# A nanobody against a thioredoxin from the Solemya velum gill symbiont

The target, a thiol-disulfide isomerase (thioredoxin): MVLAALLLSPVAAAEPIEFEMEDIDGKQHKLSSYRGKWVLLNYWATWCGPCRQEMPDLDELHETNEDVVVLGINLEDASSRKLKMFREQYSISFPLLKSSADADGINGPIQKLPTSYLLSPDGEIAGYQVGTITREAIESYIDKQAK

The starting nanobody, numbered sequentially: EVQLVESGGGLVQPGGSLRLSCAASGRTDDINLMAWFRQAPGQEREFVAGIALVLGRTLYADSVRGRFTNSRDNSKNTLYLQMNSLRAEDTAVYYCAALVRFVGLDSVEAEDFDYWGQGTLVTVSS

The two are predicted to dock like this:
């Protein structure tokens, strides 16, 4: 009296990116709560010169474009206090999420900083940049998608 | 700079196969996407296949899907295009291209690419 049918499901297609991470203020960020908006995931560290150079442009993107959310993911073993001081020094308004020096990104190891991934409003990876990124590059791409 | 050198073109009969290579040198760690384009006489360059290097995701034009395979040798910074079941309409100069700027996965156009190789001719003829 035991007939278990083994149902072999096909491998599912790629699913939207999901995670939940804590920011430097202790607030939890669940990526699915940002569906409907483009999400720029920016991987950075305080010691990364090019990361610091792009921050004002990312901040302007976050503050002025209602269709875009910027999330900065810190890849270092730094205290929340150090990261809060950095935020103040660079006048950053977008959330800074804590990770660690050895953590993977959403698509495996981050080999070079900065690295940014752009997620579509459906939460799928729409594009990326290794190296510094500009507000113009992101907005130009998004505008092309609205056509 | 990035330098790209294609090789492997030649004359092949319909139904045949060729393998193209593109060797990248210079500042190759800045490359976000490597791709193949082709151009027949009197035509615009047409996207053929690409690989988003960070994602490891391959992209194919509909006209070559299932017949062409893009692959990469990580240790040699070399992009390969295996072309099978070749047809007369595949006759073109094939170009390797590299993009060091933002990669949009669903919008790959020739004007987005920063570096180009010299091209290698593929002729498919009886």
């Amino acid at each position: 009296m035991v007939l278990a049918a083994l149902l072999l499901s096909p491998v599912a297609a790629a699913e939207p990116i999901e995670f939940e991470m804590e920011d430097i203020d202790g607030k939890q960020h669940k990526l699915s709560s940002y569906r409907g908006k483009w999400v720029l995931l920016n991987y950075w560290a305080t010691w990364c010169g090019p990361c610091r150079q792009e921050m004002p442009d990312l901040d302007e993107l976050h503050e002025t474009n209602e269709d875009v959310v910027v999330l900065g993911i810190n890849l270092e073993d730094a205290s929340s206090r150090k990261l809060k001081m950095f935020r103040e020094q660079y006048s950053i308004s977008f959330p800074l999420l804590k990770s660690s020096a050895d953590a993977d990104g959403i698509n495996g190891p981050i080999q070079k900083l900065p690295t940014s991934y752009l997620l579509s409003p459906d939460g799928e990876i729409a594009g990326y940049q290794v190296g510094t990124i500009t507000r113009e590059a992101i907005e130009s791409y998004i505008d092309k998608q609205a056509k | 700079e990035v330098q790209l050198v294609e090789s492997g073109g030649g004359l092949v009969q319909p139904g045949g196969s060729l393998r193209l290579s593109c060797a990248a040198s210079g500042r190759t760690d800045d490359i976000n996407l490597m791709a193949w384009f082709r151009q027949a006489p009197g035509q615009e360059r047409e996207f053929v296949a690409g690989i988003a290097l960070v994602l490891g995701r391959t992209l194919y034009a509909d006209s070559v899907r299932g017949r062409f395979t893009n692959s990469r040798d990580n240790s040699k910074n070399t992009l390969y295009l295996q072309m099978n079941s070749l047809r007369a309409e595949d006759t073109a100069v094939y170009y390797c291209a590299a993009l060091v700027r933002f990669v949009g996965l669903d919008s790959v156009e020739a004007e987005d690419f920063d570096y180009w190789g010299q091209g290698t001719l593929v002729t498919v003829s009886s």

All structures and effects on binding described here were predicted by computer rather than measured.

## CDR contacts around the target's Tyr128

The first mutant carried Leu55→Gln/Val103→Tyr/Ser107→Glu, and the modelled interface deteriorated sharply from the starting design, the initial reference. No reliable pose emerged. Leu55 in CDR2 and Val103 in CDR3 had both rested against the target's Tyr128, so added polarity or bulk there may have been responsible.

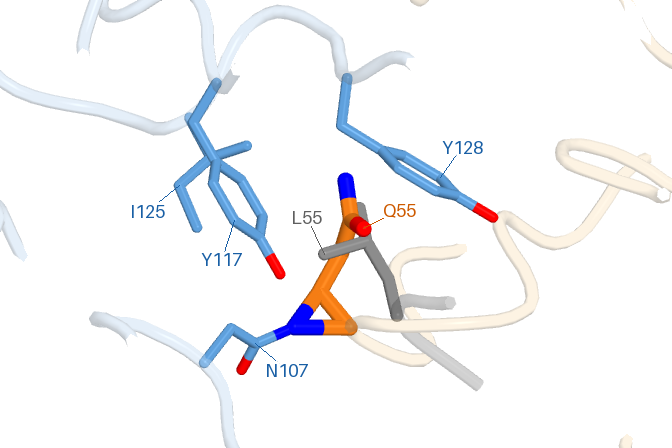
Leu55→Gln near the target's Asn107, Tyr117, Ile125 and Tyr128, with the old side chain gray, the new one orange and target residues blue. These views use one predicted model apiece and draw its polar contacts as dashes; a bond that most other predictions lack is treated as absent in the text.

Asn32→Gln in CDR1 left the modelled interface essentially unchanged. The longer amide kept the hydrogen bonds to the target's Tyr128 and Val130 and also leaned on Val130, while the binder's Val100 lost its bond to target Gln129.

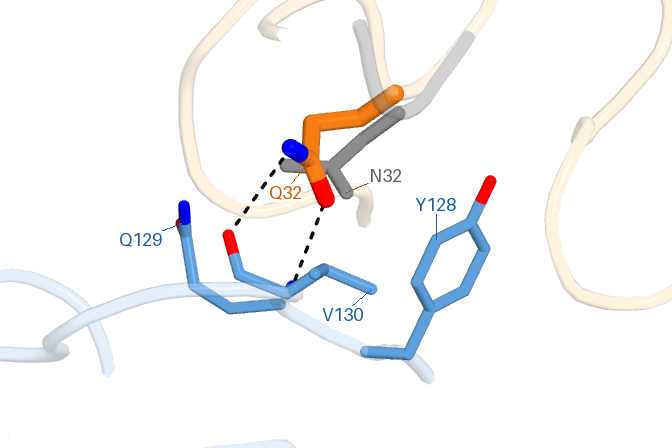
Asn32→Gln beside the target's Tyr128, Gln129 and Val130.

With Leu55→Asn/Arg57→Ile/Leu105→Tyr, the modelled interface deteriorated severely. Leu55 had lain against the target's Asn107, Tyr117, Ile125 and Tyr128, whereas asparagine only grazed Asn107. Ile57 lost a faint contact, Tyr105 spread onto target Gly127 and Tyr128, and the pose shifted, costing CDR2 its backbone bonds to Tyr128. Polarity at 55 was again a suspect, though not tested alone.

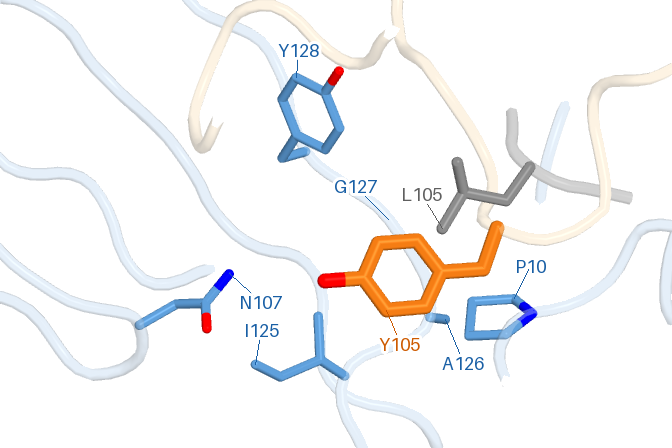
Leu105→Tyr with the target's Ile125, Ala126, Gly127 and Tyr128.

Ser107→Leu in CDR3 made no appreciable difference to the modelled interface. Serine had brushed Tyr141 and Gln145 on the target's helix, and leucine settled against Lys144 instead, probably too peripheral a contact to matter.

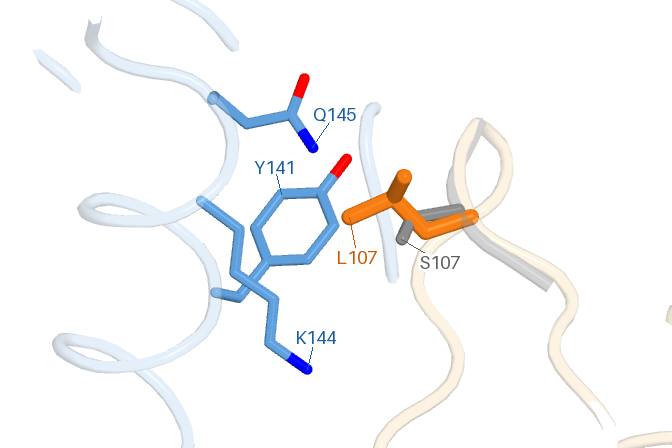
Ser107→Leu near the target's Tyr141, Lys144 and Gln145.

The modelled interface deteriorated with Leu55→Phe/Asp112→Ala. Phenylalanine kept all of leucine's partners, but neighbouring Val54 lost its backbone bond to the target's Tyr128, perhaps nudged by the ring. Alanine also gave up a marginal contact with target Lys144, so the cause remained uncertain.

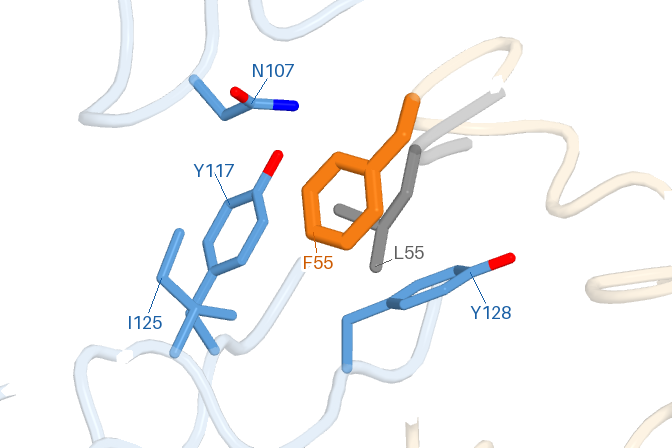
Leu55→Phe among the target's Asn107, Tyr117, Ile125 and Tyr128.

## CDR3 and the target's helix

Phe113→Ile improved the modelled interface and became the reference. Neither side chain made lasting contact with the target, but the binder's Asp106 now met target Gln145, and its Glu111 formed a salt bridge with target Lys144. A smaller residue at the base of CDR3 may have let the loop settle differently.

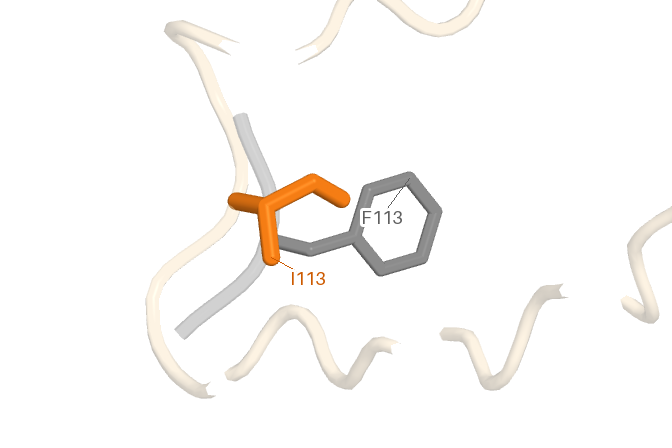
Phe113→Ile, with no target residue close enough to draw.

When Gly104→Trp was tried, the modelled interface deteriorated markedly. Glycine had sat lightly against the target's Ala126, Gly127 and Tyr141. The indole pressed on Leu118 and Tyr141, both partners of the binder's Phe102, which lost its hold on Tyr141. Tryptophan seemed to compete for space already well filled.

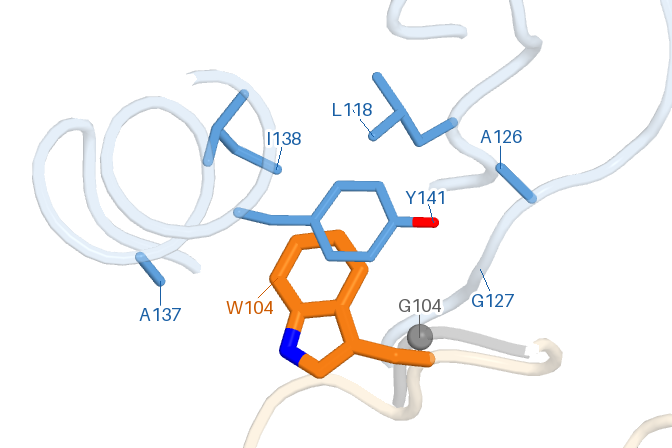
Gly104→Trp near the target's Leu118, Ala126, Gly127 and Tyr141.

## Along the target's Tyr128–Val130 strand

Asn32→Gln/Arg101→Gly was next, and the modelled interface improved, so both were carried forward. Gln32 kept its bonds to the target's Tyr128 and Val130, and Gly101, like arginine, only skimmed Tyr128 and Gln129. The binder's Asp106 gained a backbone bond to target Tyr141, though other contacts lapsed. Gln32 alone had been neutral in the starting design, hinting that glycine's flexibility, or the pairing, helped.

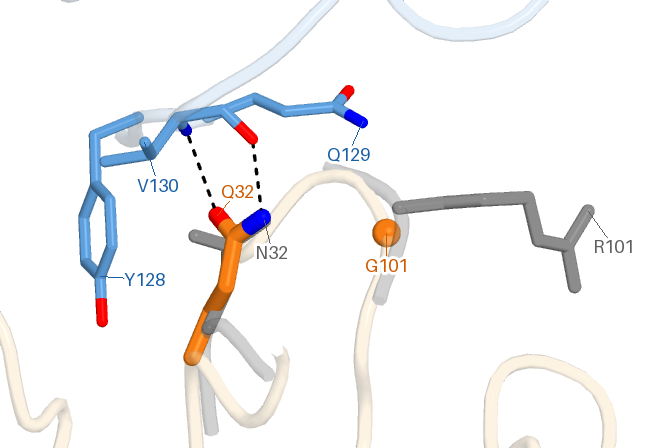
Asn32→Gln and Arg101→Gly beside the target's Tyr128, Gln129 and Val130.

After Val100→His in CDR3, the modelled interface held level. Both residues only grazed the target's Gln129, and small gains in CDR2 packing brought no net benefit.

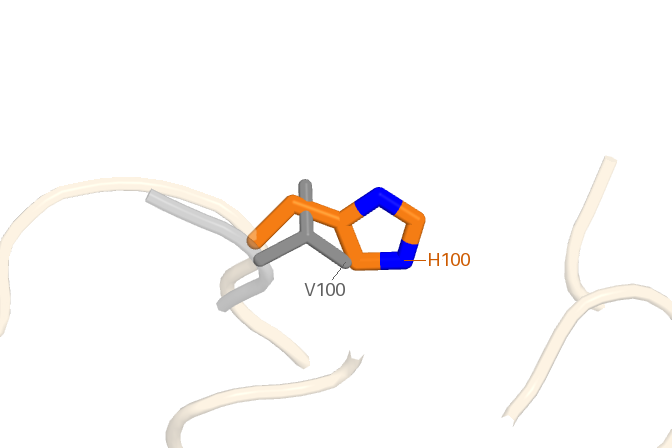
Val100→His, with no target residue near enough to show.

The modelled interface improved with Met34→Tyr/Val54→Leu/Val100→Leu, making this mutant the reference. Leu54 kept valine's backbone bonds to the target's Asn107 and Tyr128 and extended its packing from Tyr128 to Tyr117 and Val130. Position 34 stayed off the target and position 100 remained marginal, while the binder's Asp30 regained a salt bridge to target Lys112. Better filling of a hydrophobic patch was a plausible explanation, but no replacement was isolated.

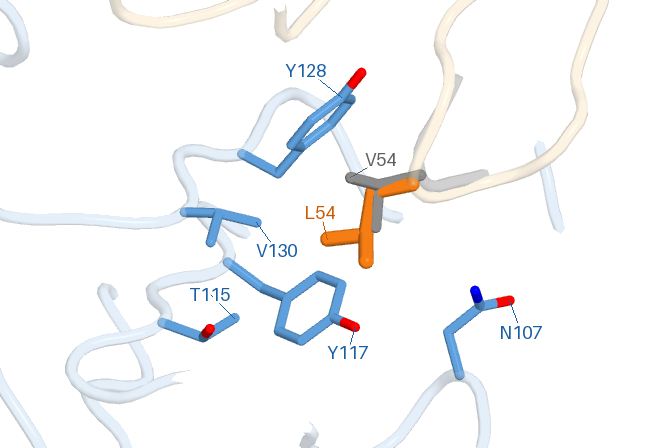
Val54→Leu among the target's Asn107, Thr115, Tyr117, Tyr128 and Val130.

Leu54→Phe/Asp112→Thr neither helped nor hurt the modelled interface appreciably. The ring reached the target's Thr115 as well, but the backbone bond to Asn107 disappeared, and Thr112 could not keep aspartate's salt bridge with target Lys144. Gains and losses may have cancelled.

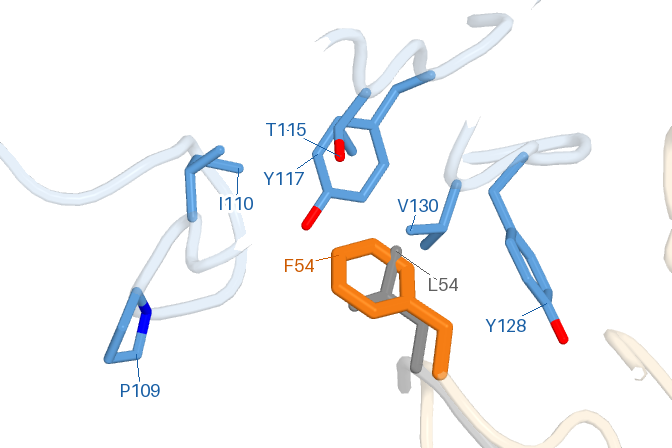
Leu54→Phe with the target's Thr115, Tyr117, Tyr128 and Val130.

For Leu53→Phe/Leu100→Ser/Val103→Leu, the modelled interface deteriorated steeply. Phe53 and Leu103 kept their backbone bonds to the target's Tyr128, Leu103 still lay against it, and Ser100 remained marginal. Farther away, the binder's Glu109 stopped resting on target Lys144. These modest changes did not explain so large a drop.

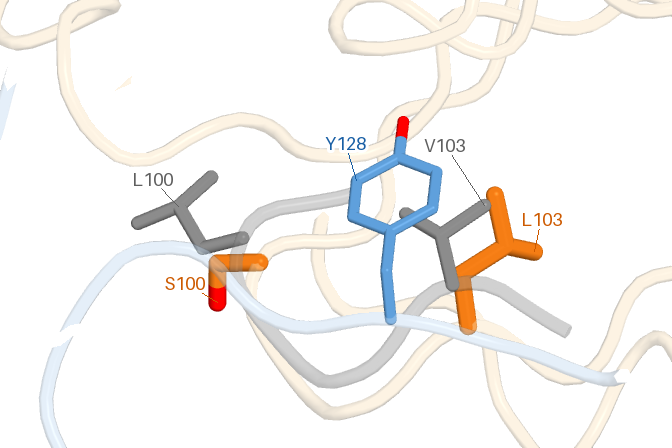
Val103→Leu and Leu100→Ser with the target's Tyr128.

Gln32→Val by itself made the modelled interface deteriorate sharply. Valine nestled against the target's Tyr128 and Val130 but had no amide to bond with the Val130 backbone, and two CDR3 contacts with the helix also lapsed. Asparagine and glutamine had both made that bond, suggesting it was an anchor that packing could not replace.

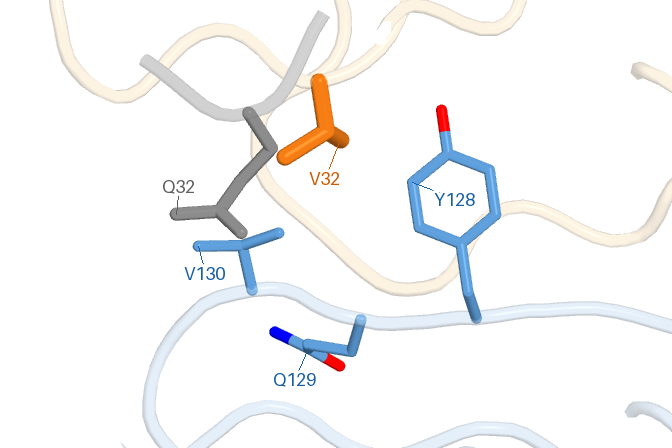
Gln32→Val beside the target's Tyr128, Gln129 and Val130.

The modelled interface was much the same with Leu100→Thr/Val108→Ile. Threonine, like leucine, just brushed the target's Gln129, and position 108 stayed clear of the target, so neither had much to gain or lose.

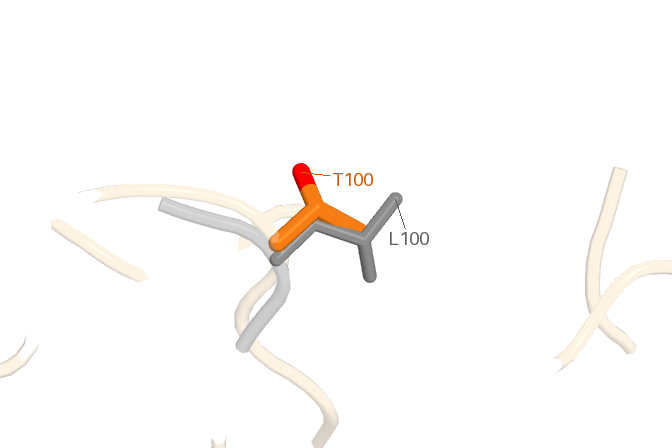
Leu100→Thr, with no target residue within drawing range.

## Near the target's Ile125 and Tyr141

Arg57→Leu in CDR2 had no real effect on the modelled interface. Arginine's fleeting contact with the target's Ile125 vanished and was apparently dispensable.

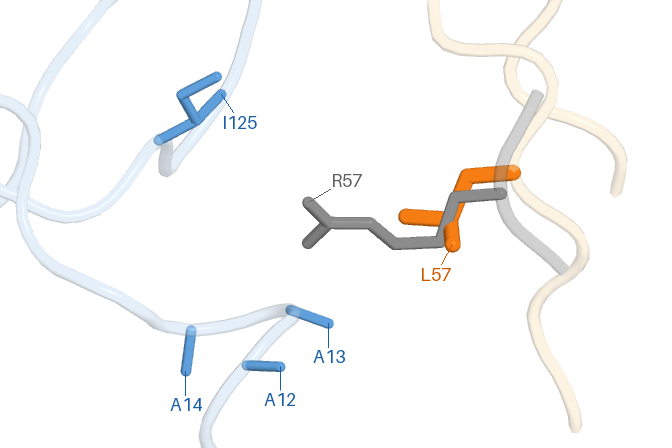
Arg57→Leu near the target's Ala12, Ala13, Ala14 and Ile125.

With Leu105→Glu in CDR3, the modelled interface deteriorated drastically. Leucine had covered the target's Ile125 and Ala126 and paired with the Ala126 backbone, whereas the mutant could not be placed with confidence. Setting a carboxylate against that nonpolar surface, close to target Glu124, was probably costly.

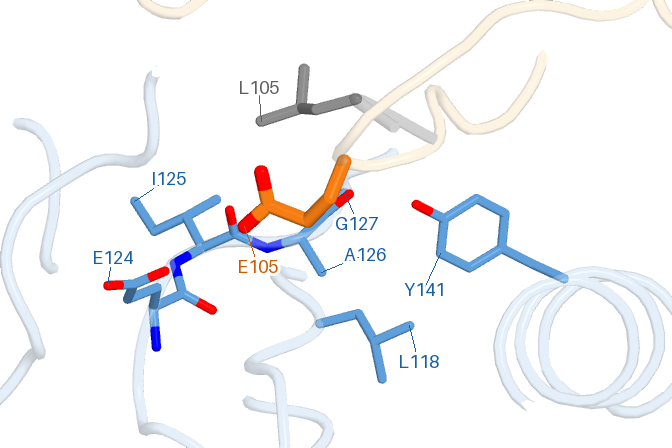
Leu105→Glu, laid onto the reference pose, near the target's Glu124, Ile125, Ala126 and Gly127.

Asp106→Gly left the modelled interface about where it was. The hydrogen bond to the target's Tyr141 came from the binder's backbone, so glycine could still make it.

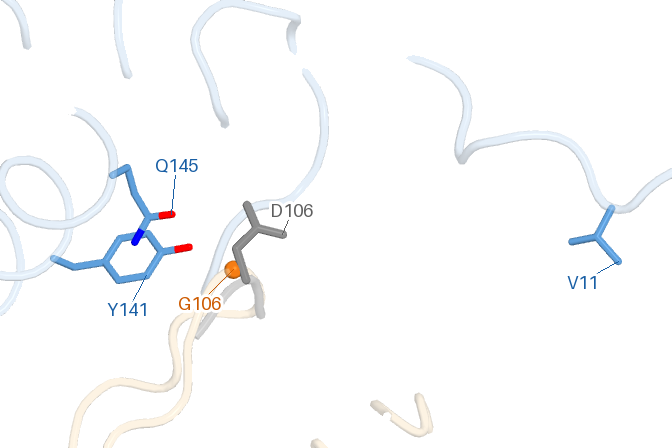
Asp106→Gly near the target's Tyr141 and Gln145.

## What the target wants from a binder

The best design carried Asn32→Gln/Met34→Tyr/Val54→Leu/Val100→Leu/Arg101→Gly/Phe113→Ile. Its modelled interface was confidently predicted and greatly improved over the start.

Its sequence: EVQLVESGGGLVQPGGSLRLSCAASGRTDDIQLYAWFRQAPGQEREFVAGIALLLGRTLYADSVRGRFTNSRDNSKNTLYLQMNSLRAEDTAVYYCAALLGFVGLDSVEAEDIDYWGQGTLVTVSS

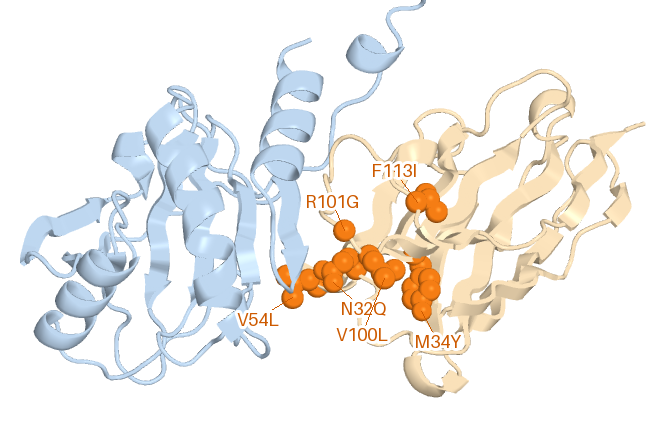
The final complex, with the target pale blue, the binder pale orange and side chains that differ from the start as orange spheres.

The predictions favored a binder that gripped the target's Ala126–Val130 strand through backbone hydrogen bonds, with all three CDRs gathered around Tyr128. On the binder, they favored an amide at 32 to reach the target's Val130 backbone, a hydrophobic residue at 54, and leucine at 55 and 105 over target Ile125. Phe102, never replaced, lay among the target's Leu118, Ile133, Ile138 and Tyr141, and a tiny residue at 104 appeared to leave it room. Away from the main contacts, isoleucine at 113 was favored, and possibly glycine at 101.

Binder positions 57, 100, 106 and 107 tolerated at least some replacements. Acidic residues paired with the target's Lys112 and Lys144, although the salt bridge from Asp112 did not appear essential. The predictions argued most directly against losing the amide at 32, bulk at 104 and negative charge at 105. Replacing Leu55 or enlarging Val103 also looked unfavorable, but those changes were only seen in combinations.